Substitutions in a minibinder designed against ribosomal silencing factor RsfS

The target is the ribosomal silencing factor RsfS from a Phycisphaerae bacterium.

Target sequence: MGRRAVKAKKDARLREAMTAGAVTRTARRGTSNAQQAAALRLAVDSARVLADDRCEDVLVLDLRGLSGFCDYFVIATGTSDRQMRATCEHVEDLAADRGEKPFSRAGMDGSSWLILDFVDVVVHVFDSEHRDYYELETLWGDAPRIEWQR

Starting binder sequence: SSREEVRREAEKLRELIEEVASLGPSSRILAILLEIAIRMYLKGIADDSITDPEARERKRRKAEALRRRLEELVREAREAEAAQ

Predicted structure:
């Protein structure tokens, strides 16, 4: 088996793993226009909370059809460890007012990359160094940006 | 040799995919981070159209840093799951 065939086979397995996740997600997505609208509202309002708390470079990416695990990324740059944790708490308070809780969270005891996973919406808050280092928005440069400002 | 590096990193990601799958659906953070790492490889390292050696090396270092972070998070998730 040549090198091209081995590489193509490994690339296919990686795409298969991502497709398996997408199939799981798509079965759920087909059930409610209200759920789709609620996800969009949460993404937009989360971005507004982050900006109100003075996070920088806030954006919303539409990942529908591009991600196997969520519909929207909300991405922001925080200015200090304390501010990053506080603004994530404010996003959680916003979600709680709508009867939603994070399914999972990461980085809350650290300071460089905090994640709130609301299933359809995933919020990423980076410090400046890690925002520039990972450049998540570049990885999804093909994703439409959602306007969130008033 | 750069193709050998892509092959090695793809194998490491495949192993992480299997490891995340063994933790089940409750490992959504790890799945999200793995999707990011896979996209780094598909759009950056595995894309032969990127010809600038410095750009390829920078993307390689980013993917490697994320892979190391994923391994740490998987270890932490296993320890937390075992403590339950």
């Amino acid at each position: 088996m040549g090198r091209r065939a081995v590489k193509a086979k490994k690339d296919a397995r990686l795409r298969e793993a991502m497709t398996a996740g997408a199939v799981t997600r798509t079965a759920r997505r087909g059930t409610s226009n209200a759920q789709q609208a609620a996800a969009l509202r949460l993404a937009v309002d989360s971005a507004r909370v982050l900006a109100d708390d003075r996070c920088e470079d806030v954006l919303v990416l539409d990942l529908r059809g591009l991600s196997g695990f969520c519909d929207y990324f909300v991405i922001a740059t925080g200015t200090s460890d304390r501010q990053m944790r506080a603004t994530c708490e404010h996003v959680e308070d916003l979600a709680a007012d709508r009867g939603e809780k994070p399914f999972s969270r990461a980085g809350m005891d650290g300071s460089s990359w905090l994640i709130l996973d609301f299933v359809d919406v995933v919020v990423h808050v980076f410090d400046s160094e890690h925002r520039d280092y990972y450049e998540l928005e570049t990885l999804w440069g093909d994703a439409p940006r959602i306007e969130w400002q008033r | 040799s750069s193709r050998e590096e892509v092959r090695r990193e793809a194998e490491k990601l495949r192993e992480l995919i299997e490891e995340v799958a063994s933790l089940g659906p409750s490992s959504r953070i790890l799945a999200i981070l793995l999707e990011i790492a896979i996209r780094m490889y598909l759009k950056g390292i595995a894309d032969d159209s990127i010809t600038d050696p410095e750009a390829r090396e920078r993307k390689r270092r980013k993917a490697e840093a994320l892979r190391r972070r994923l391994e740490e998070l998987v270890r932490e998730a296993r320890e937390a799951e075992a403590a339950q």

All structures and binding effects described here are computed, not measured.

The first mutant changes I to Q at position 36 and R to K at position 61 of the starting design, which serves as the template. Binder I36, in helix 2, lies against target W113, L136 and W140, while R61, in helix 3, only grazes target Y133. Predicted affinity decreases, and the template is kept. The mutant cannot be placed reliably on the target. A polar amide among hydrophobic side chains is a plausible cause, but this pair does not separate the two substitutions.

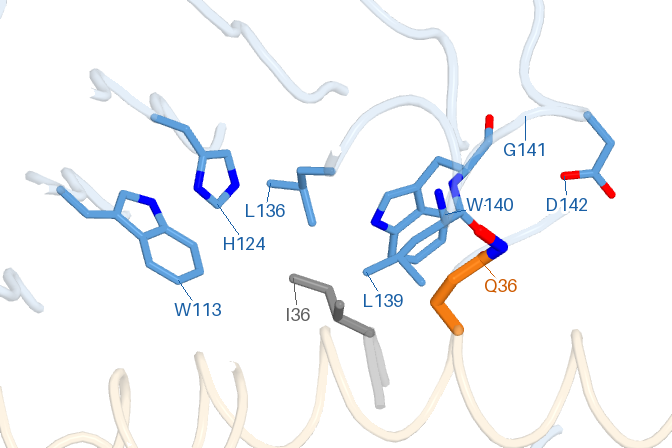
The I to Q substitution at position 36 near target W113, L136 and W140, with the old side chain in gray, the new one in orange and target residues in blue. Only one of the repeated predictions is pictured each time, with dashes for its possible hydrogen bonds; some don't hold up in repeat predictions, and the text doesn't count them.

The next substitution is R to F at position 39, in helix 2. R39 forms a salt bridge with target D142, hydrogen bonds to the backbone of L139 and leans on L139 and W140. The modelled interaction gets weaker, so R39 stays. No dependable binding arrangement emerges for the mutant. Phenylalanine offers neither a charge nor a side-chain hydrogen-bond donor, and losing both probably outweighs any packing its ring could supply.

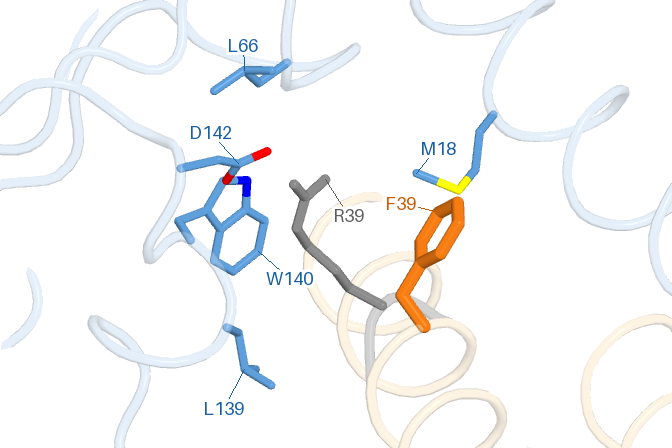
R to F at position 39, overlaid on the template's pose, with target L139, W140 and D142.

Another mutant pairs K to R at position 12 with A to L at position 31. K12, in helix 1, has no persistent contact with the target, and A31, in helix 2, touches target F69. Together the substitutions are expected to help, and this mutant becomes the template. R12 also stays clear of the target, while L31 keeps the contact with F69 and binder R28 stops packing against that residue. Leucine may cover the aromatic ring better than alanine does, although neither substitution is tested alone.

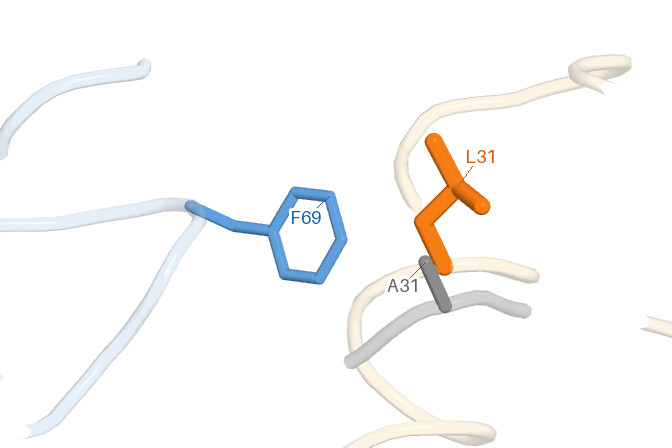
A to L at position 31, beside target F69.

In the middle of helix 2, I changes to E at position 32. The isoleucine rests against target D117 and V122. Predicted affinity decreases sharply, and the substitution is dropped. The position of this mutant on the target is uncertain. Glutamate would put a negative charge next to D117 and a polar group against V122, so repulsion and the cost of shedding water are both likely to contribute.

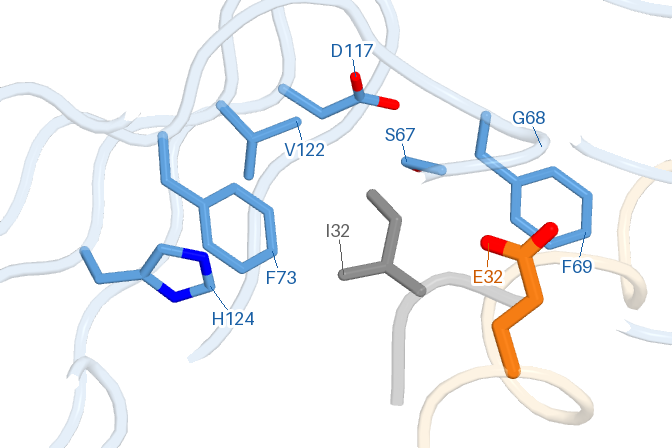
I to E at position 32, overlaid on the template's pose, with target F69, F73, D117 and V122.

The following mutant carries E to M at position 18, in helix 1, where the glutamate makes only marginal contact with target K10. This change is expected to hurt and is not retained. M18 of the binder finds no lasting partner on the target. A weak attraction to the lysine may be lost, but so faint a contact does not clearly account for the result.

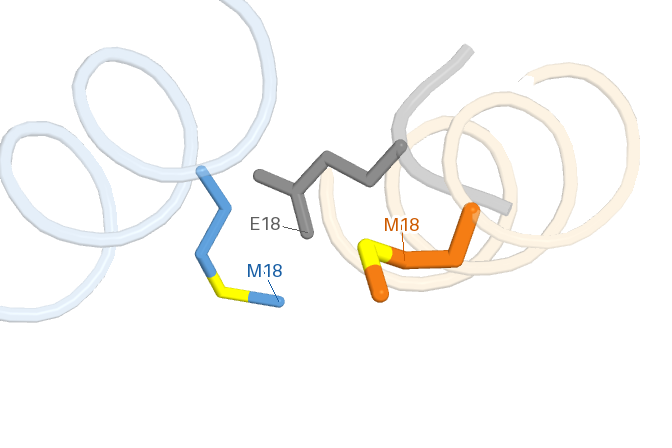
E to M at position 18, with the template overlaid on the mutant's pose and target M18 drawn.

In helix 3, L becomes F at position 66, a site that touches target W113. The modelled interaction gets much stronger, and the mutant takes over as the template. F66 contacts both W113 and Y134, and binder R69 gains a salt bridge to target D109. The larger, flat side chain probably spans the two aromatic residues in a way that leucine cannot, and the new ion pair may add to the benefit.

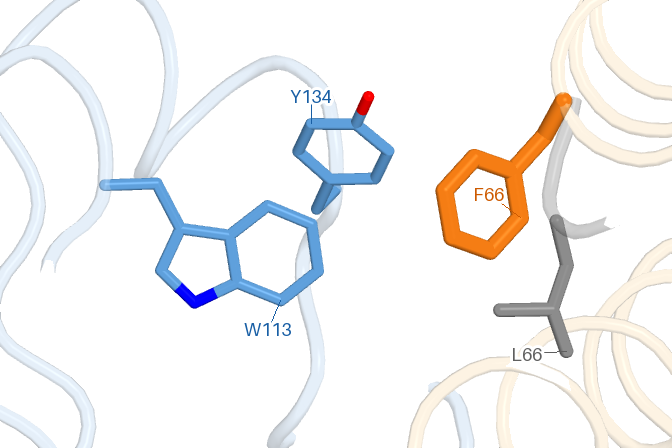
L to F at position 66, with target W113 and Y134.

Also in helix 3, R changes to A at position 58, where the arginine does not regularly engage the target. Predicted affinity is essentially unchanged, and the template stands. A58 makes no consistent contact either. The binder moves, bringing its I17, Y41 and K43 against target A17, L14 and L139, respectively, but these additions yield no net gain. The long basic side chain appears dispensable here.

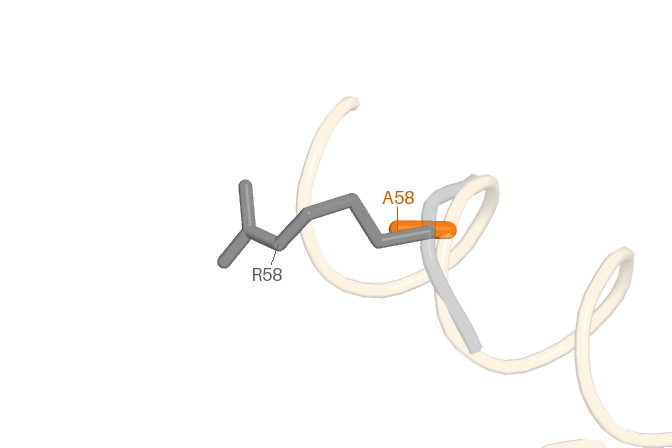
R to A at position 58, with the template overlaid on the mutant's pose and no target residue close enough to draw.

Near the start of helix 2, S is replaced by L at position 27. The serine has no stable contact with the target. The modelled interaction gets much weaker, so serine is kept. L27 forms no lasting contact of its own, yet the binder settles differently. Binder I32 leaves target D117, L33 leaves M108, and R39 loses its salt bridge to D142. New contacts from binder I36 to target F73 and from R39 to the backbone of target L66 evidently do not compensate. The effect seems indirect, perhaps because the bulkier residue disturbs how the helix sits.

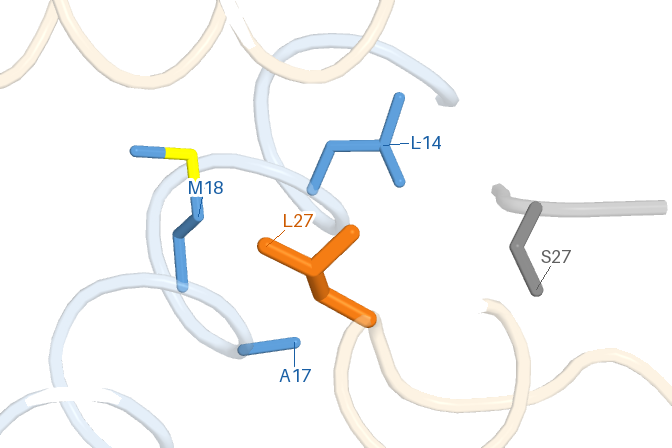
S to L at position 27, with the template overlaid on the mutant's pose and target L14, A17 and M18 drawn.

The next mutant has L to I at position 33, in helix 2. L33 nestles against target M108 and W113. The exchange is expected to hurt considerably and is not carried forward. I33 only brushes W113 and I115, the binder is displaced, and the salt bridge from binder R69 to target D109 disappears. The two side chains have the same volume, but isoleucine branches closer to the backbone, which probably keeps it from filling the space that leucine reaches.

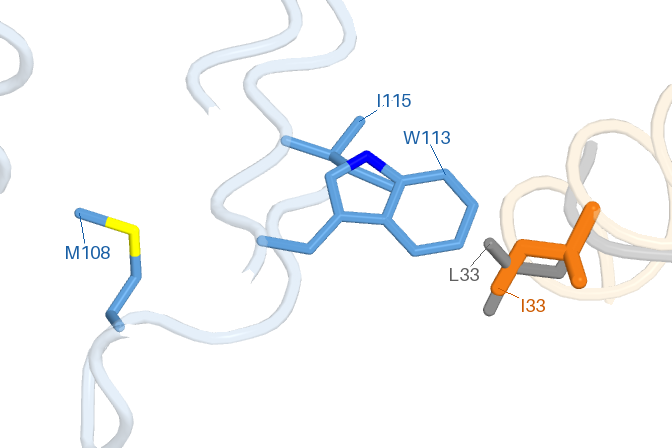
L to I at position 33, with target M108, W113 and I115.

A further substitution is L to E at position 73, in helix 3, where the leucine skims target M108. The modelled interaction stays about as strong, and the template remains in place. E73 makes the same light contact, and binder K43 comes to touch target L139. This position likely lies far enough toward the edge of the interface for a charged group to stay solvated.

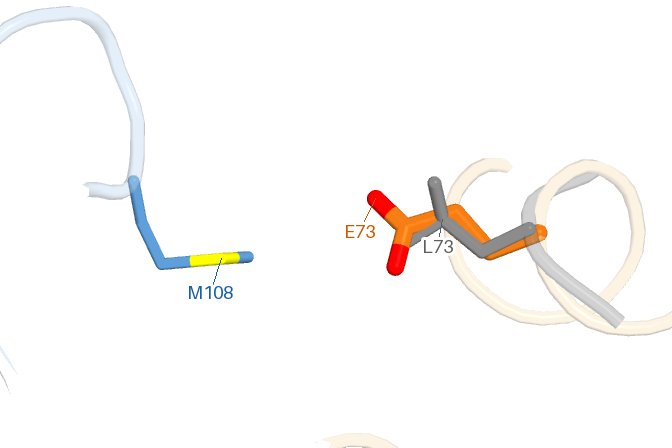
L to E at position 73, with the template overlaid on the mutant's pose and target M108 drawn.

Binder F66, which sits against target W113 and Y134, is varied next by F to D at position 66. Predicted affinity decreases by a wide margin, and phenylalanine stays. D66 hydrogen bonds to target Y133 but gives up both earlier contacts. As the binder reorients, its R39 bonds to the backbone of target L66 and its M40 meets Y133, while I32 parts from target D117, L33 from M108 and E35 from the backbone of G68. The preference for F over both L and D suggests that this site rewards broad hydrophobic coverage, which a hydrogen bond does not replace.

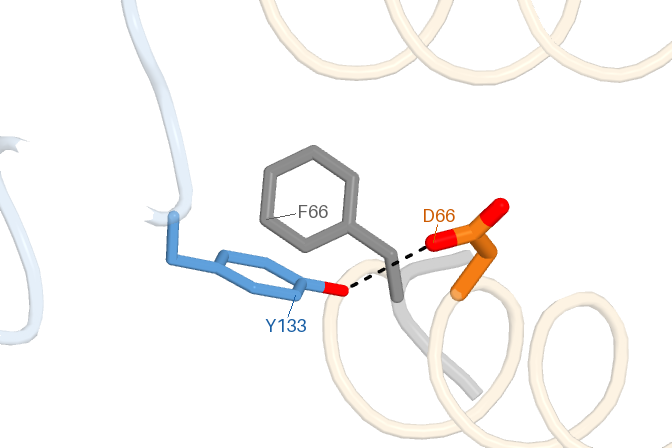
F to D at position 66, with the template overlaid on the mutant's pose and target Y133 drawn.

Back in helix 2, L changes to I at position 31, where the leucine covers target F69. This is expected to make little difference, and L31 is retained. In a somewhat altered arrangement, I31 touches target R25 and binder I32 takes up contact with F69. Binder E35 loses its contact with target S67 and its hydrogen bonds to S67 and the G68 backbone. The new packing may offset those losses, or the hydrogen bonds may contribute little.

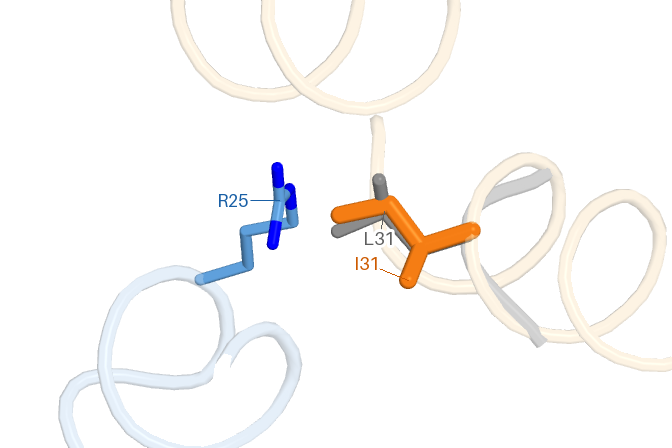
L to I at position 31, with the template overlaid on the mutant's pose and target R25 drawn.

I to Q at position 36 now appears alone, in the template that carries F66. As before, I36 lies against target W113, L136 and W140. The modelled interaction gets far weaker, and the mutant is set aside. Q36 hydrogen bonds to W140 and touches F73, L139 and W140, but no longer packs against W113 or L136. The repositioned binder gains a contact from its I32 to target F69, while losing those from I32 to D117, L33 to M108 and R69 to D109. Glutamine is thus sufficient for a predicted loss, probably because an amide suits this hydrophobic patch poorly even when it finds a bonding partner.

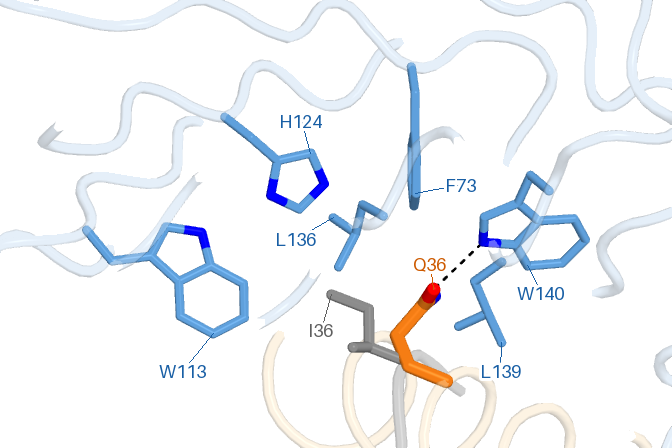
I to Q at position 36, with target F73, W113, L136, L139 and W140.

Toward the end of helix 2, I becomes V at position 45. The isoleucine makes no sustained contact with the target. Predicted affinity increases, making this mutant the new template. V45 is likewise outside the interface, although nearby binder K43 now touches target L139. That contact also appears in the neutral mutants at positions 58 and 73, so the contacts alone do not explain the gain.

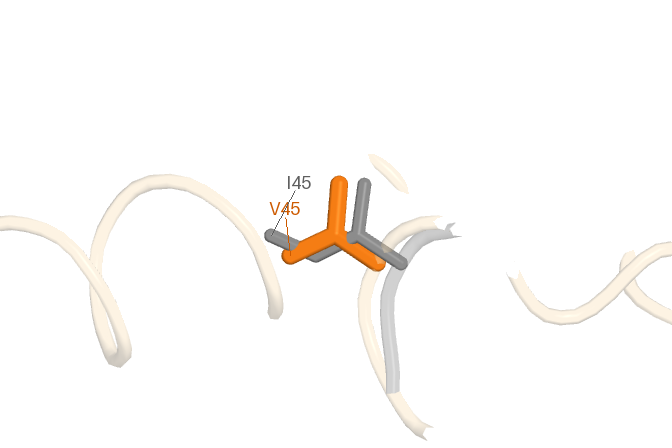
I to V at position 45, with the previous template overlaid on the mutant's pose and no target residue close enough to draw.

With V45 in place, L to I at position 33 recurs, again replacing a leucine that contacts target M108 and W113. A large decrease in predicted affinity follows, and leucine is kept. I33 rests on W113 but misses M108. The binder shifts so that its A21, R28 and L31 meet target R13, F69 and A17, respectively, while I17 leaves target F69, R39 stops packing against L139 and R69 loses its salt bridge to D109. The same outcome in two templates supports the idea that shape matters here as well as hydrophobicity.

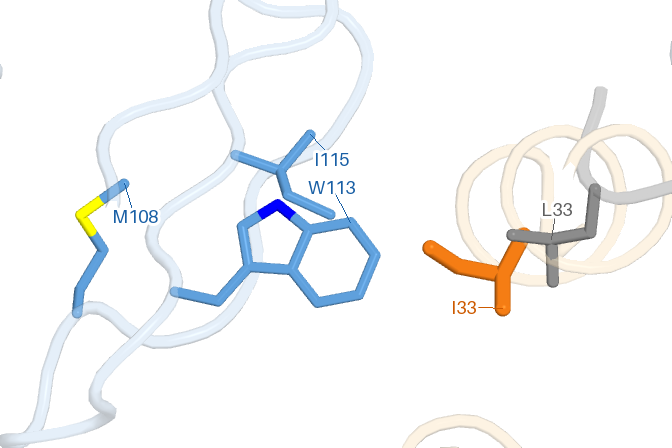
L to I at position 33 in the V45 template, with target M108, W113 and I115.

The next mutant combines R to N at position 28 with L to N at position 73. R28, early in helix 2, forms a salt bridge with target D117, hydrogen bonds to the backbones of F69 and V119, and lies along F103, D117 and V119. L73 has only its light contact with target M108. The pair is expected to hurt, and the template is unchanged. The binder moves, N28 keeps only the contact with F103, and N73 still skims M108. Loss of the arginine's polar network is the likelier cause, since position 73 tolerates glutamate, but neither asparagine is tested separately.

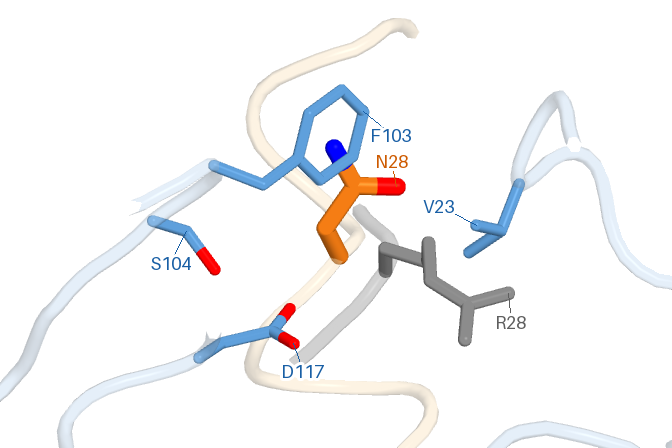
R to N at position 28, with the template overlaid on the mutant's pose and target V23, F103, S104 and D117 drawn.

The best design overall carries K to R at position 12, A to L at position 31, I to V at position 45 and L to F at position 66. Its interface is modelled with confidence, and its predicted affinity is much higher than that of the starting design.

Final binder sequence: SSREEVRREAERLRELIEEVASLGPSSRILLILLEIAIRMYLKGVADDSITDPEARERKRRKAEAFRRRLEELVREAREAEAAQ

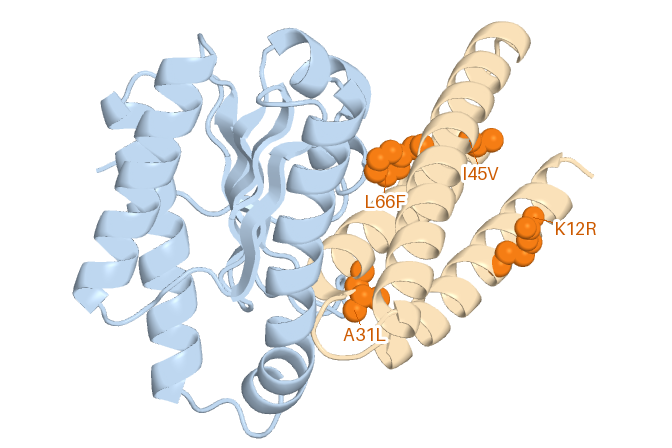
The final complex, with the target in pale blue, the binder in pale orange and the side chains that differ from the start as orange spheres.

For this target, the predictions favor a hydrophobic face on helix 2, flanked by arginines and supported by an aromatic residue on helix 3. Binder I32 covers target F73 and V122, L33 fits against M108 and W113, and I36 meets W113, L136 and W140. The untested I29 extends this face over target S104, R105, A106 and I115. Phenylalanine at binder position 66, spanning target W113 and Y134, gives the largest predicted gain. Arginine is favored at position 39, facing target D142, and probably at position 28, facing D117, since it supplies both a salt bridge and backbone hydrogen bonds. Position 31 accepts leucine or isoleucine, position 58 tolerates alanine and position 73 tolerates glutamate, while valine is preferred to isoleucine at 45 for reasons that remain unclear. The predictions argue against acidic residues at 32 and 66, glutamine at 36, isoleucine at 33 and phenylalanine at 39. They also disfavor leucine at 27 and methionine at 18, even though those positions have little or no direct contact with the target.